# Nanobody designs against a DUF4160 domain-containing protein

Target, a DUF4160 domain-containing protein: MRVGAYKGYVISVFIRDEHCPPHVHVRGNGWDARFRFSFLDGDVELWDVEPERRQPPMAVLKEIRGAIMQRHYLARARRIWWEYLQTVCLENHSWDWEAREVLPGLLIQPGVYVIARARHDVVGQKTILNLVRAPGFVEIEL

Starting nanobody, numbered sequentially along its chain: DVQLQASGGGSVQAGGSLRLSCVASQNGMEFYDMGWYRQVPGSQRERVALIHKRIKYYAGSVEGRFTISRDNAKNSIYLQMNNLKPEDSAVYYCRAVYDTEYWGQGTQVTVSS

All structures and binding outcomes here are computed predictions, and none has been measured.

## Design 1

Problem: What happens when the nanobody's CDR2 takes four swaps: histidine 52 to glutamate, arginine 54 to tyrosine, isoleucine 55 to glycine and lysine 56 to arginine?

Solution: A large loss is predicted, and the complex cannot be modelled reliably. In the parent sequence, His52 and Ile55 rest against target Arg100, Ile55 also meets Trp95, and Arg54 and Lys56 bond with target Glu141. Glycine strips away a hydrophobic side chain, but no single swap can be blamed.

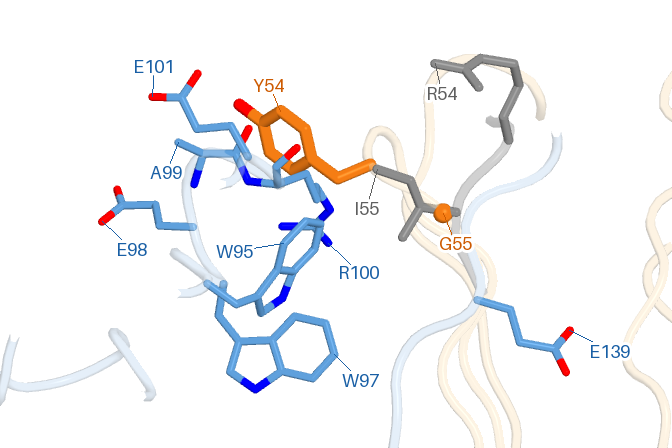
Arginine 54 to tyrosine and isoleucine 55 to glycine, overlaid on the parent's pose near Trp95, Arg100 and Glu139, with old side chains gray, new ones orange and target residues blue. These views use one predicted model apiece and draw its polar contacts as dashes; only those that persist from model to model count as bonds in the text.

## Design 2

Problem: How does CDR2 respond to arginine 54 to tyrosine, tyrosine 57 to tryptophan, tyrosine 58 to valine and alanine 59 to proline?

Solution: The calculation strongly disfavors the set and finds no dependable binding arrangement. Originally, Arg54 hydrogen-bonds to the backbone of target Leu40 and Glu141, Tyr57 leans on Trp97, and Tyr58 covers Phe137 and Glu139. Disturbing so much of this stretch may be too costly.

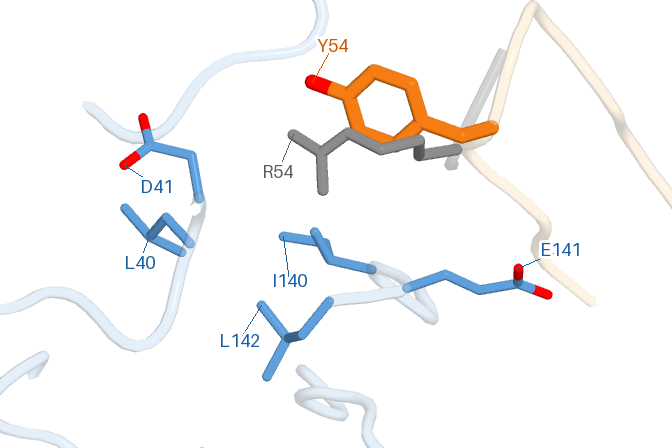
Arginine 54 to tyrosine, overlaid on the parent's pose beside target Leu40, Asp41 and Glu141.

## Design 3

Problem: What does tyrosine 58 to phenylalanine do by itself?

Solution: Predicted binding is essentially unchanged, and the parent sequence stays. Phe58 keeps the backbone hydrogen bond to target Phe137 and the packing against Phe137 and Glu139, suggesting that the hydroxyl adds little.

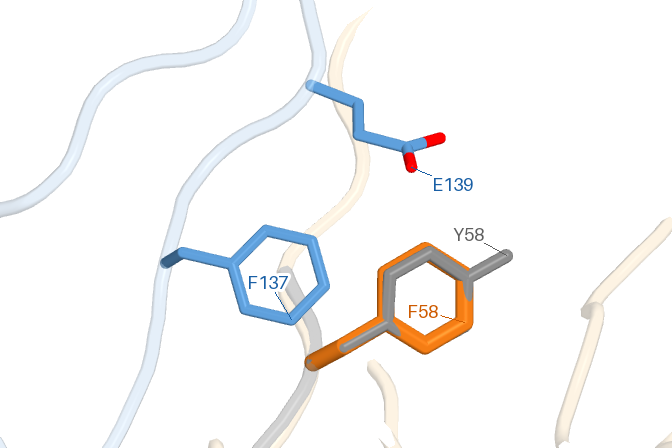
Tyrosine 58 to phenylalanine beside target Phe137 and Glu139.

## Design 4

Problem: What follows from aspartate 33 to threonine in CDR1?

Solution: The swap is computed to be strongly unfavorable, leaving the binding position uncertain. Asp33 forms a salt bridge with target Arg100, and neutral threonine probably offers too little to replace it.

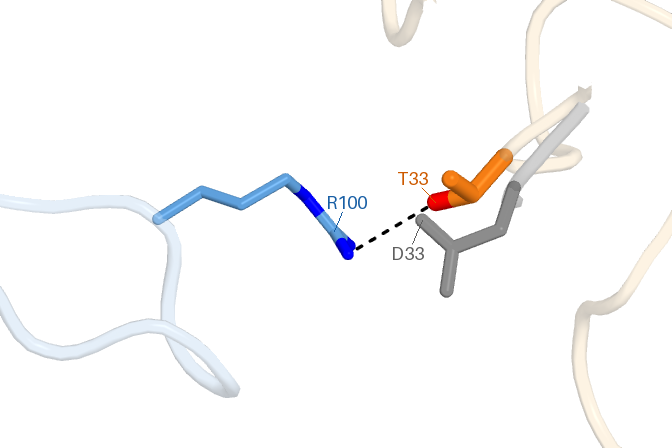
Aspartate 33 to threonine near target Arg100.

## Design 5

Problem: What comes of combining tyrosine 32 to histidine, aspartate 33 to glutamate, arginine 54 to phenylalanine and tyrosine 58 to serine?

Solution: The result is a large predicted loss, with no trustworthy model of the complex. Glutamate preserves the charge that faced target Arg100, but phenylalanine lacks arginine's side-chain hydrogen-bond donors, and serine removes the ring that lay against target Phe137. Their separate effects are unknown.

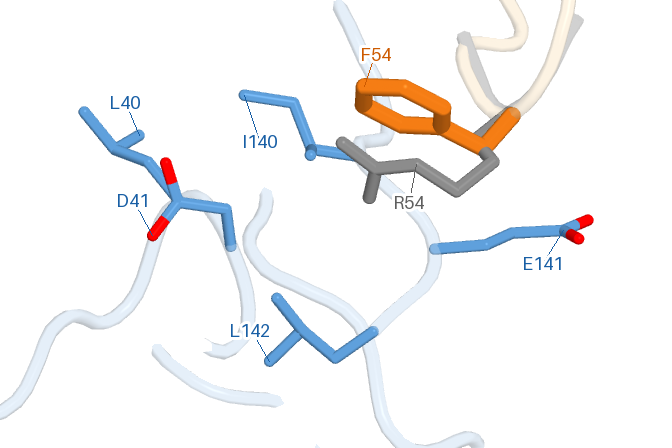
Arginine 54 to phenylalanine near target Leu40, Asp41 and Glu141.

## Design 6

Problem: How does alanine 59 to proline fare alone?

Solution: The calculation disfavors it. Either residue only grazes the target, but the neighbors shift. Nanobody Gly60 loses its backbone hydrogen bond to target Pro135, while Tyr57 gains a bond to that residue, and Ile55 trades target Arg100 for Ile140. Proline's rigid ring may reshape this end of CDR2.

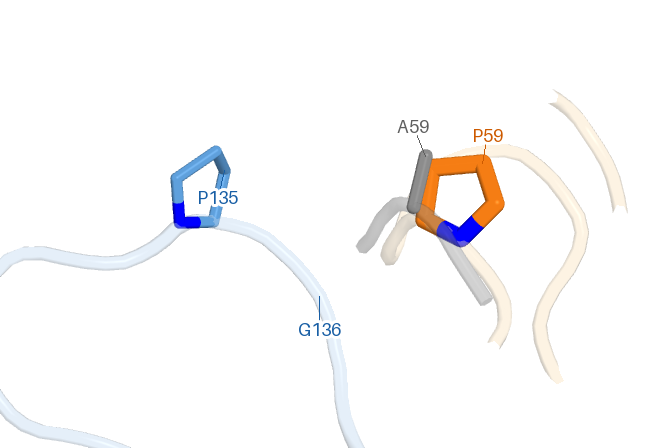
Alanine 59 to proline beside target Pro135 and Gly136.

## Design 7

Problem: What is the effect of tyrosine 32 to tryptophan in CDR1?

Solution: It brings a predicted gain, and this design becomes the parent sequence. Tyr32 only brushes target Arg100, and Trp32 has no lasting contact with the target, so the contacts do not explain the gain.

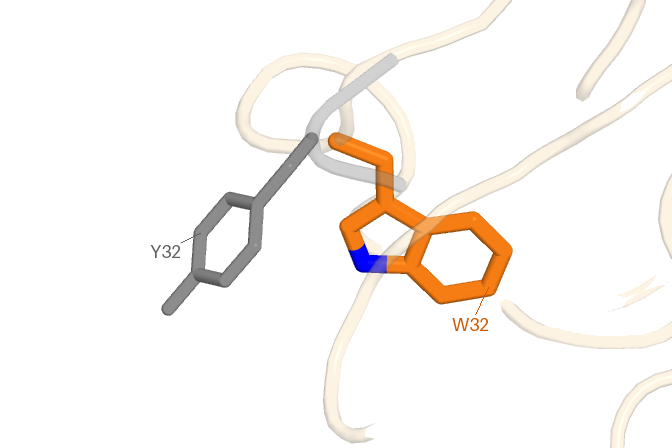
Tyrosine 32 to tryptophan, with no target residue close enough to draw.

## Design 8

Problem: With Trp32 in place, what does aspartate 33 to proline do?

Solution: A loss is predicted. The salt bridge with target Arg100 gives way to simple packing, and the nanobody's framework Arg47 comes to rest on target Trp97. These contacts apparently do not repay the missing charge pair here.

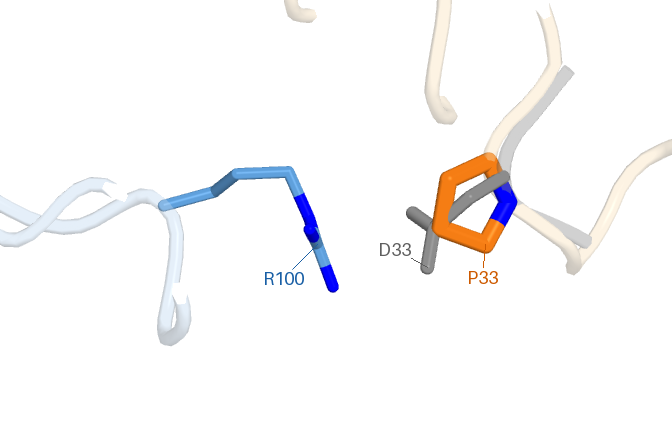
Aspartate 33 to proline beside target Arg100.

## Design 9

Problem: How does tyrosine 58 to histidine compare with the parent sequence?

Solution: It is computed to be strongly unfavorable. His58 retains the backbone bond and packing with target Phe137 but no longer lies against Glu139. Since phenylalanine is tolerated, the site seems to prefer a six-membered aromatic ring to a smaller, more polar one.

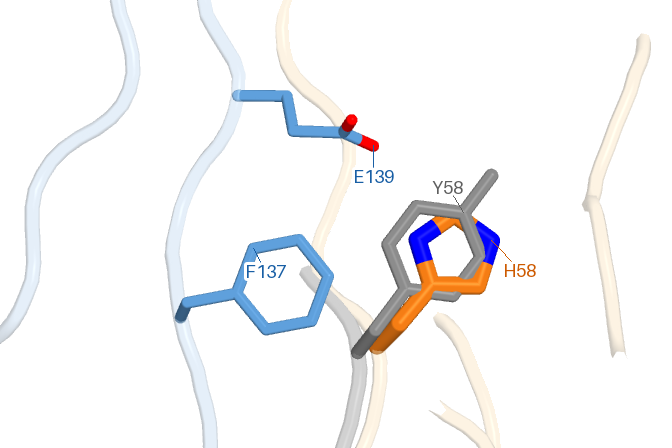
Tyrosine 58 to histidine beside target Phe137 and Glu139.

## Design 10

Problem: What happens with tyrosine 57 to isoleucine?

Solution: This swap is disfavored by the calculation. Ile57 still meets target Trp97 but gives up Gly136. Nanobody Gly60 also loses its bond to target Pro135, while Ile55 picks up Ile140. The branched side chain may fit here less well than the flat ring.

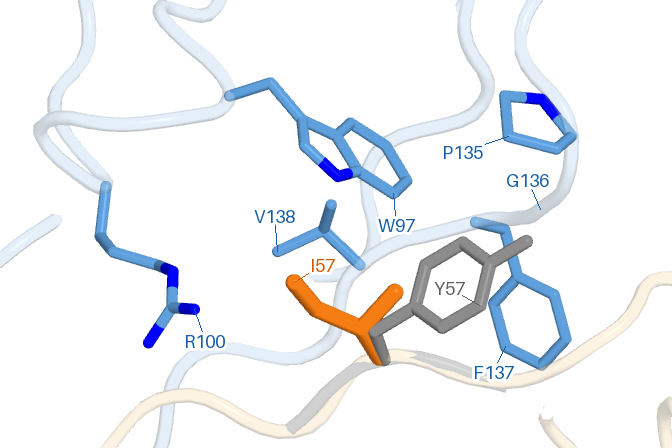
Tyrosine 57 to isoleucine near target Trp97, Pro135 and Gly136.

## Design 11

Problem: What results from arginine 54 to asparagine, lysine 56 to tyrosine, tyrosine 57 to leucine and alanine 59 to proline together?

Solution: The combination gives a predicted loss. Asn54 holds target Glu141 but lacks arginine's reach to Leu40 and Asp41. Tyr56 keeps the backbone bond to target Glu139 and hydrogen-bonds to Glu141, while Leu57 retains Trp97 and exchanges Gly136 for Val138.

Elsewhere, nanobody Ile55 gains target Ile140, the Gly60 bond disappears, and nanobody Arg47 approaches target Arg100, which may cause repulsion. The cost cannot be assigned to one swap.

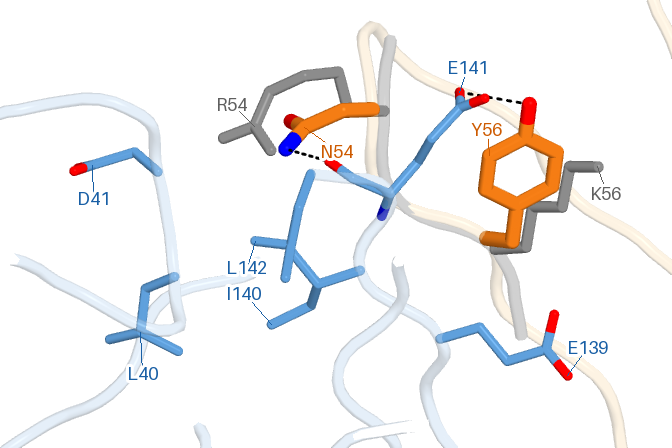
Arginine 54 to asparagine and lysine 56 to tyrosine near target Leu40, Asp41, Glu139 and Glu141.

## Design 12

Problem: What does phenylalanine 31 to aspartate in CDR1 change?

Solution: The calculation favors it, so Asp31 joins Trp32 in the parent sequence. Neither the old residue nor the new one touches the target consistently, leaving the gain unexplained by contacts.

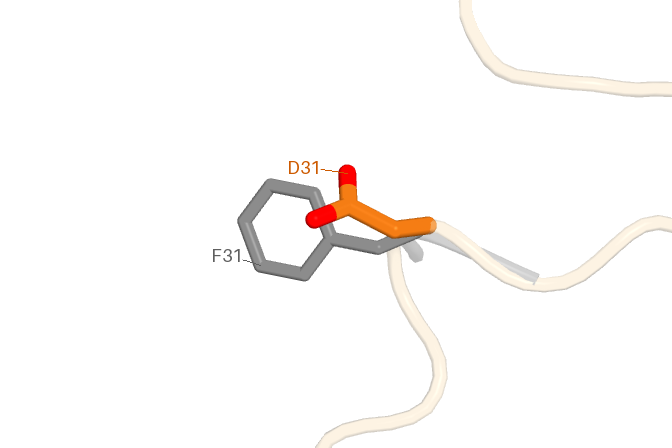
Phenylalanine 31 to aspartate, with no target residue near enough to show.

## Design 13

Problem: How does aspartate 33 to proline behave alongside Asp31 and Trp32?

Solution: It is again computed to be unfavorable. Pro33 sits against target Arg100 without forming a salt bridge, and the nearby Asp31 does not appear to compensate.

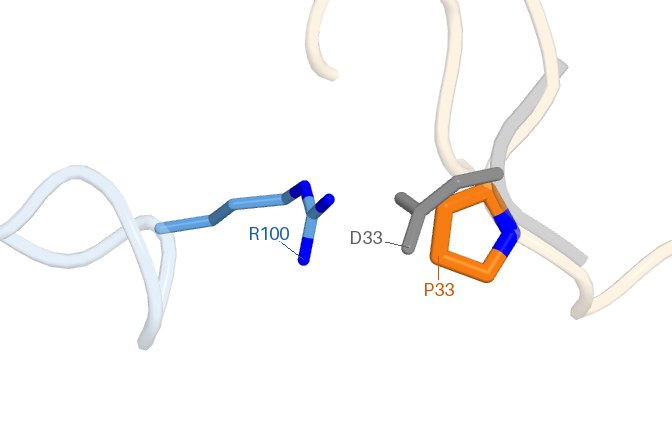
Aspartate 33 to proline next to target Arg100.

## Design 14

Problem: What does aspartate 33 to threonine do in this same parent sequence?

Solution: A large loss is predicted. Thr33 makes only glancing contact with target Arg100. Threonine provides neither aspartate's charge nor proline's packing, which may explain why it costs more than proline.

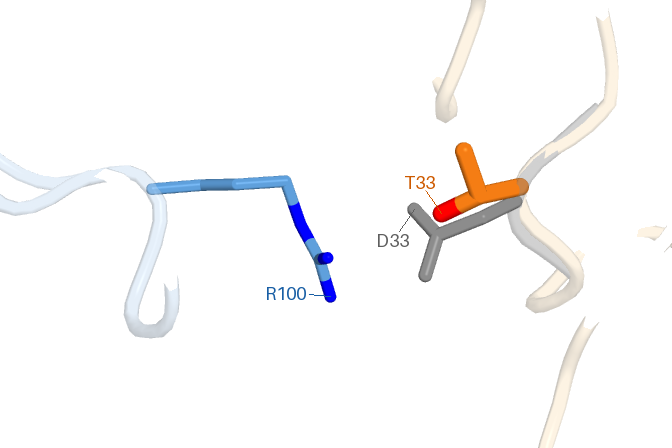
Aspartate 33 to threonine next to target Arg100.

## Design 15

Problem: What is the joint effect of glycine 28 to asparagine, aspartate 33 to proline, tyrosine 57 to aspartate and, in CDR3, aspartate 99 to arginine?

Solution: Together they yield a predicted gain, and all four are kept. Pro33 replaces the salt bridge to target Arg100 with packing. Asp57 stays against target Trp97 and meets Val138 instead of Gly136. Nanobody Arg47 gains contact with target Trp97, while Gly60 loses its bond to Pro135. Positions 28 and 99 have no persistent target contact before or after.

Proline 33 alone is a predicted loss in this parent sequence, so the other swaps appear to offset it or change its effect. Which of them does so is unresolved.

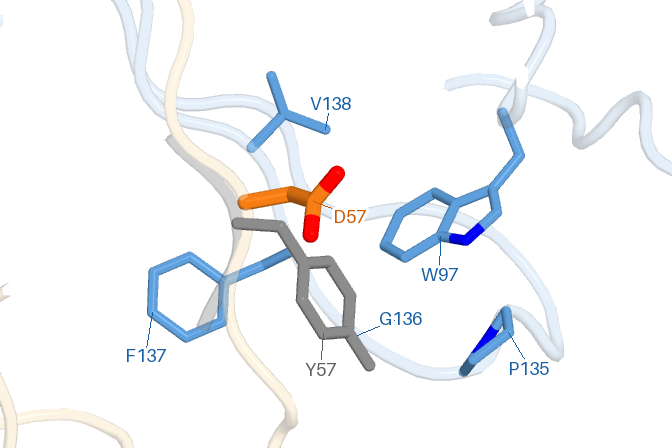
Tyrosine 57 to aspartate near target Trp97, Gly136 and Val138.

## What the predictions favor

Design 15 is the best overall, with a confidently modelled interface and a large predicted gain over the start. It carries Asn28, Asp31, Trp32, Pro33, Asp57 and Arg99.

Its sequence: DVQLQASGGGSVQAGGSLRLSCVASQNNMEDWPMGWYRQVPGSQRERVALIHKRIKDYAGSVEGRFTISRDNAKNSIYLQMNNLKPEDSAVYYCRAVYRTEYWGQGTQVTVSS

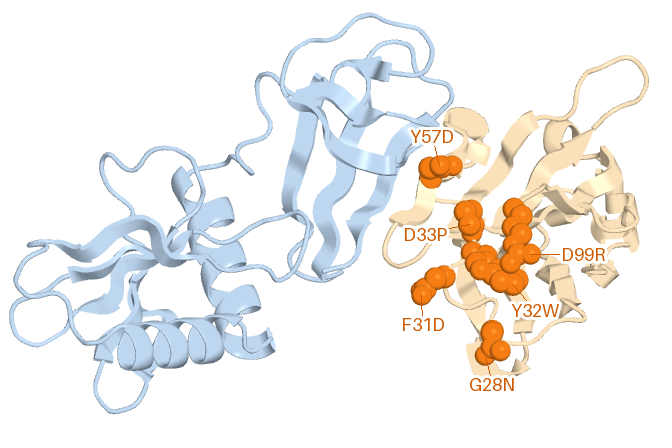
The whole final complex, with the target pale blue, the nanobody pale orange and side chains that differ from the start as orange spheres.

CDR2 carries most of the modelled interface. The backbones of nanobody Arg54, Lys56 and Tyr58 pair with target strand residues Glu141, Glu139 and Phe137. Long, positive side chains seem suited to 54 and 56: Arg54 reaches target Leu40 and Asp41, and Lys56 forms a salt bridge with Glu141. Hydrophobic Ile55 lies against target Trp95 and Arg100, and His52 hydrogen-bonds to Arg100. These four positions are changed only in groups, so their individual needs remain inferred. From the framework, Arg47 meets target Trp97 and forms a salt bridge with Glu98, while Glu63 rests on target Phe137.

The predictions favor tyrosine or phenylalanine at nanobody position 58, and Asp31 and Trp32 for reasons the contacts do not reveal. Facing target Arg100, aspartate is preferred at 33 in every single-swap comparison. Pro33, like Asp57 against target Trp97, is supported only within the final combination. The calculation argues against Thr33 and His58 most strongly, and also against Ile57, Pro59 or Pro33 introduced alone.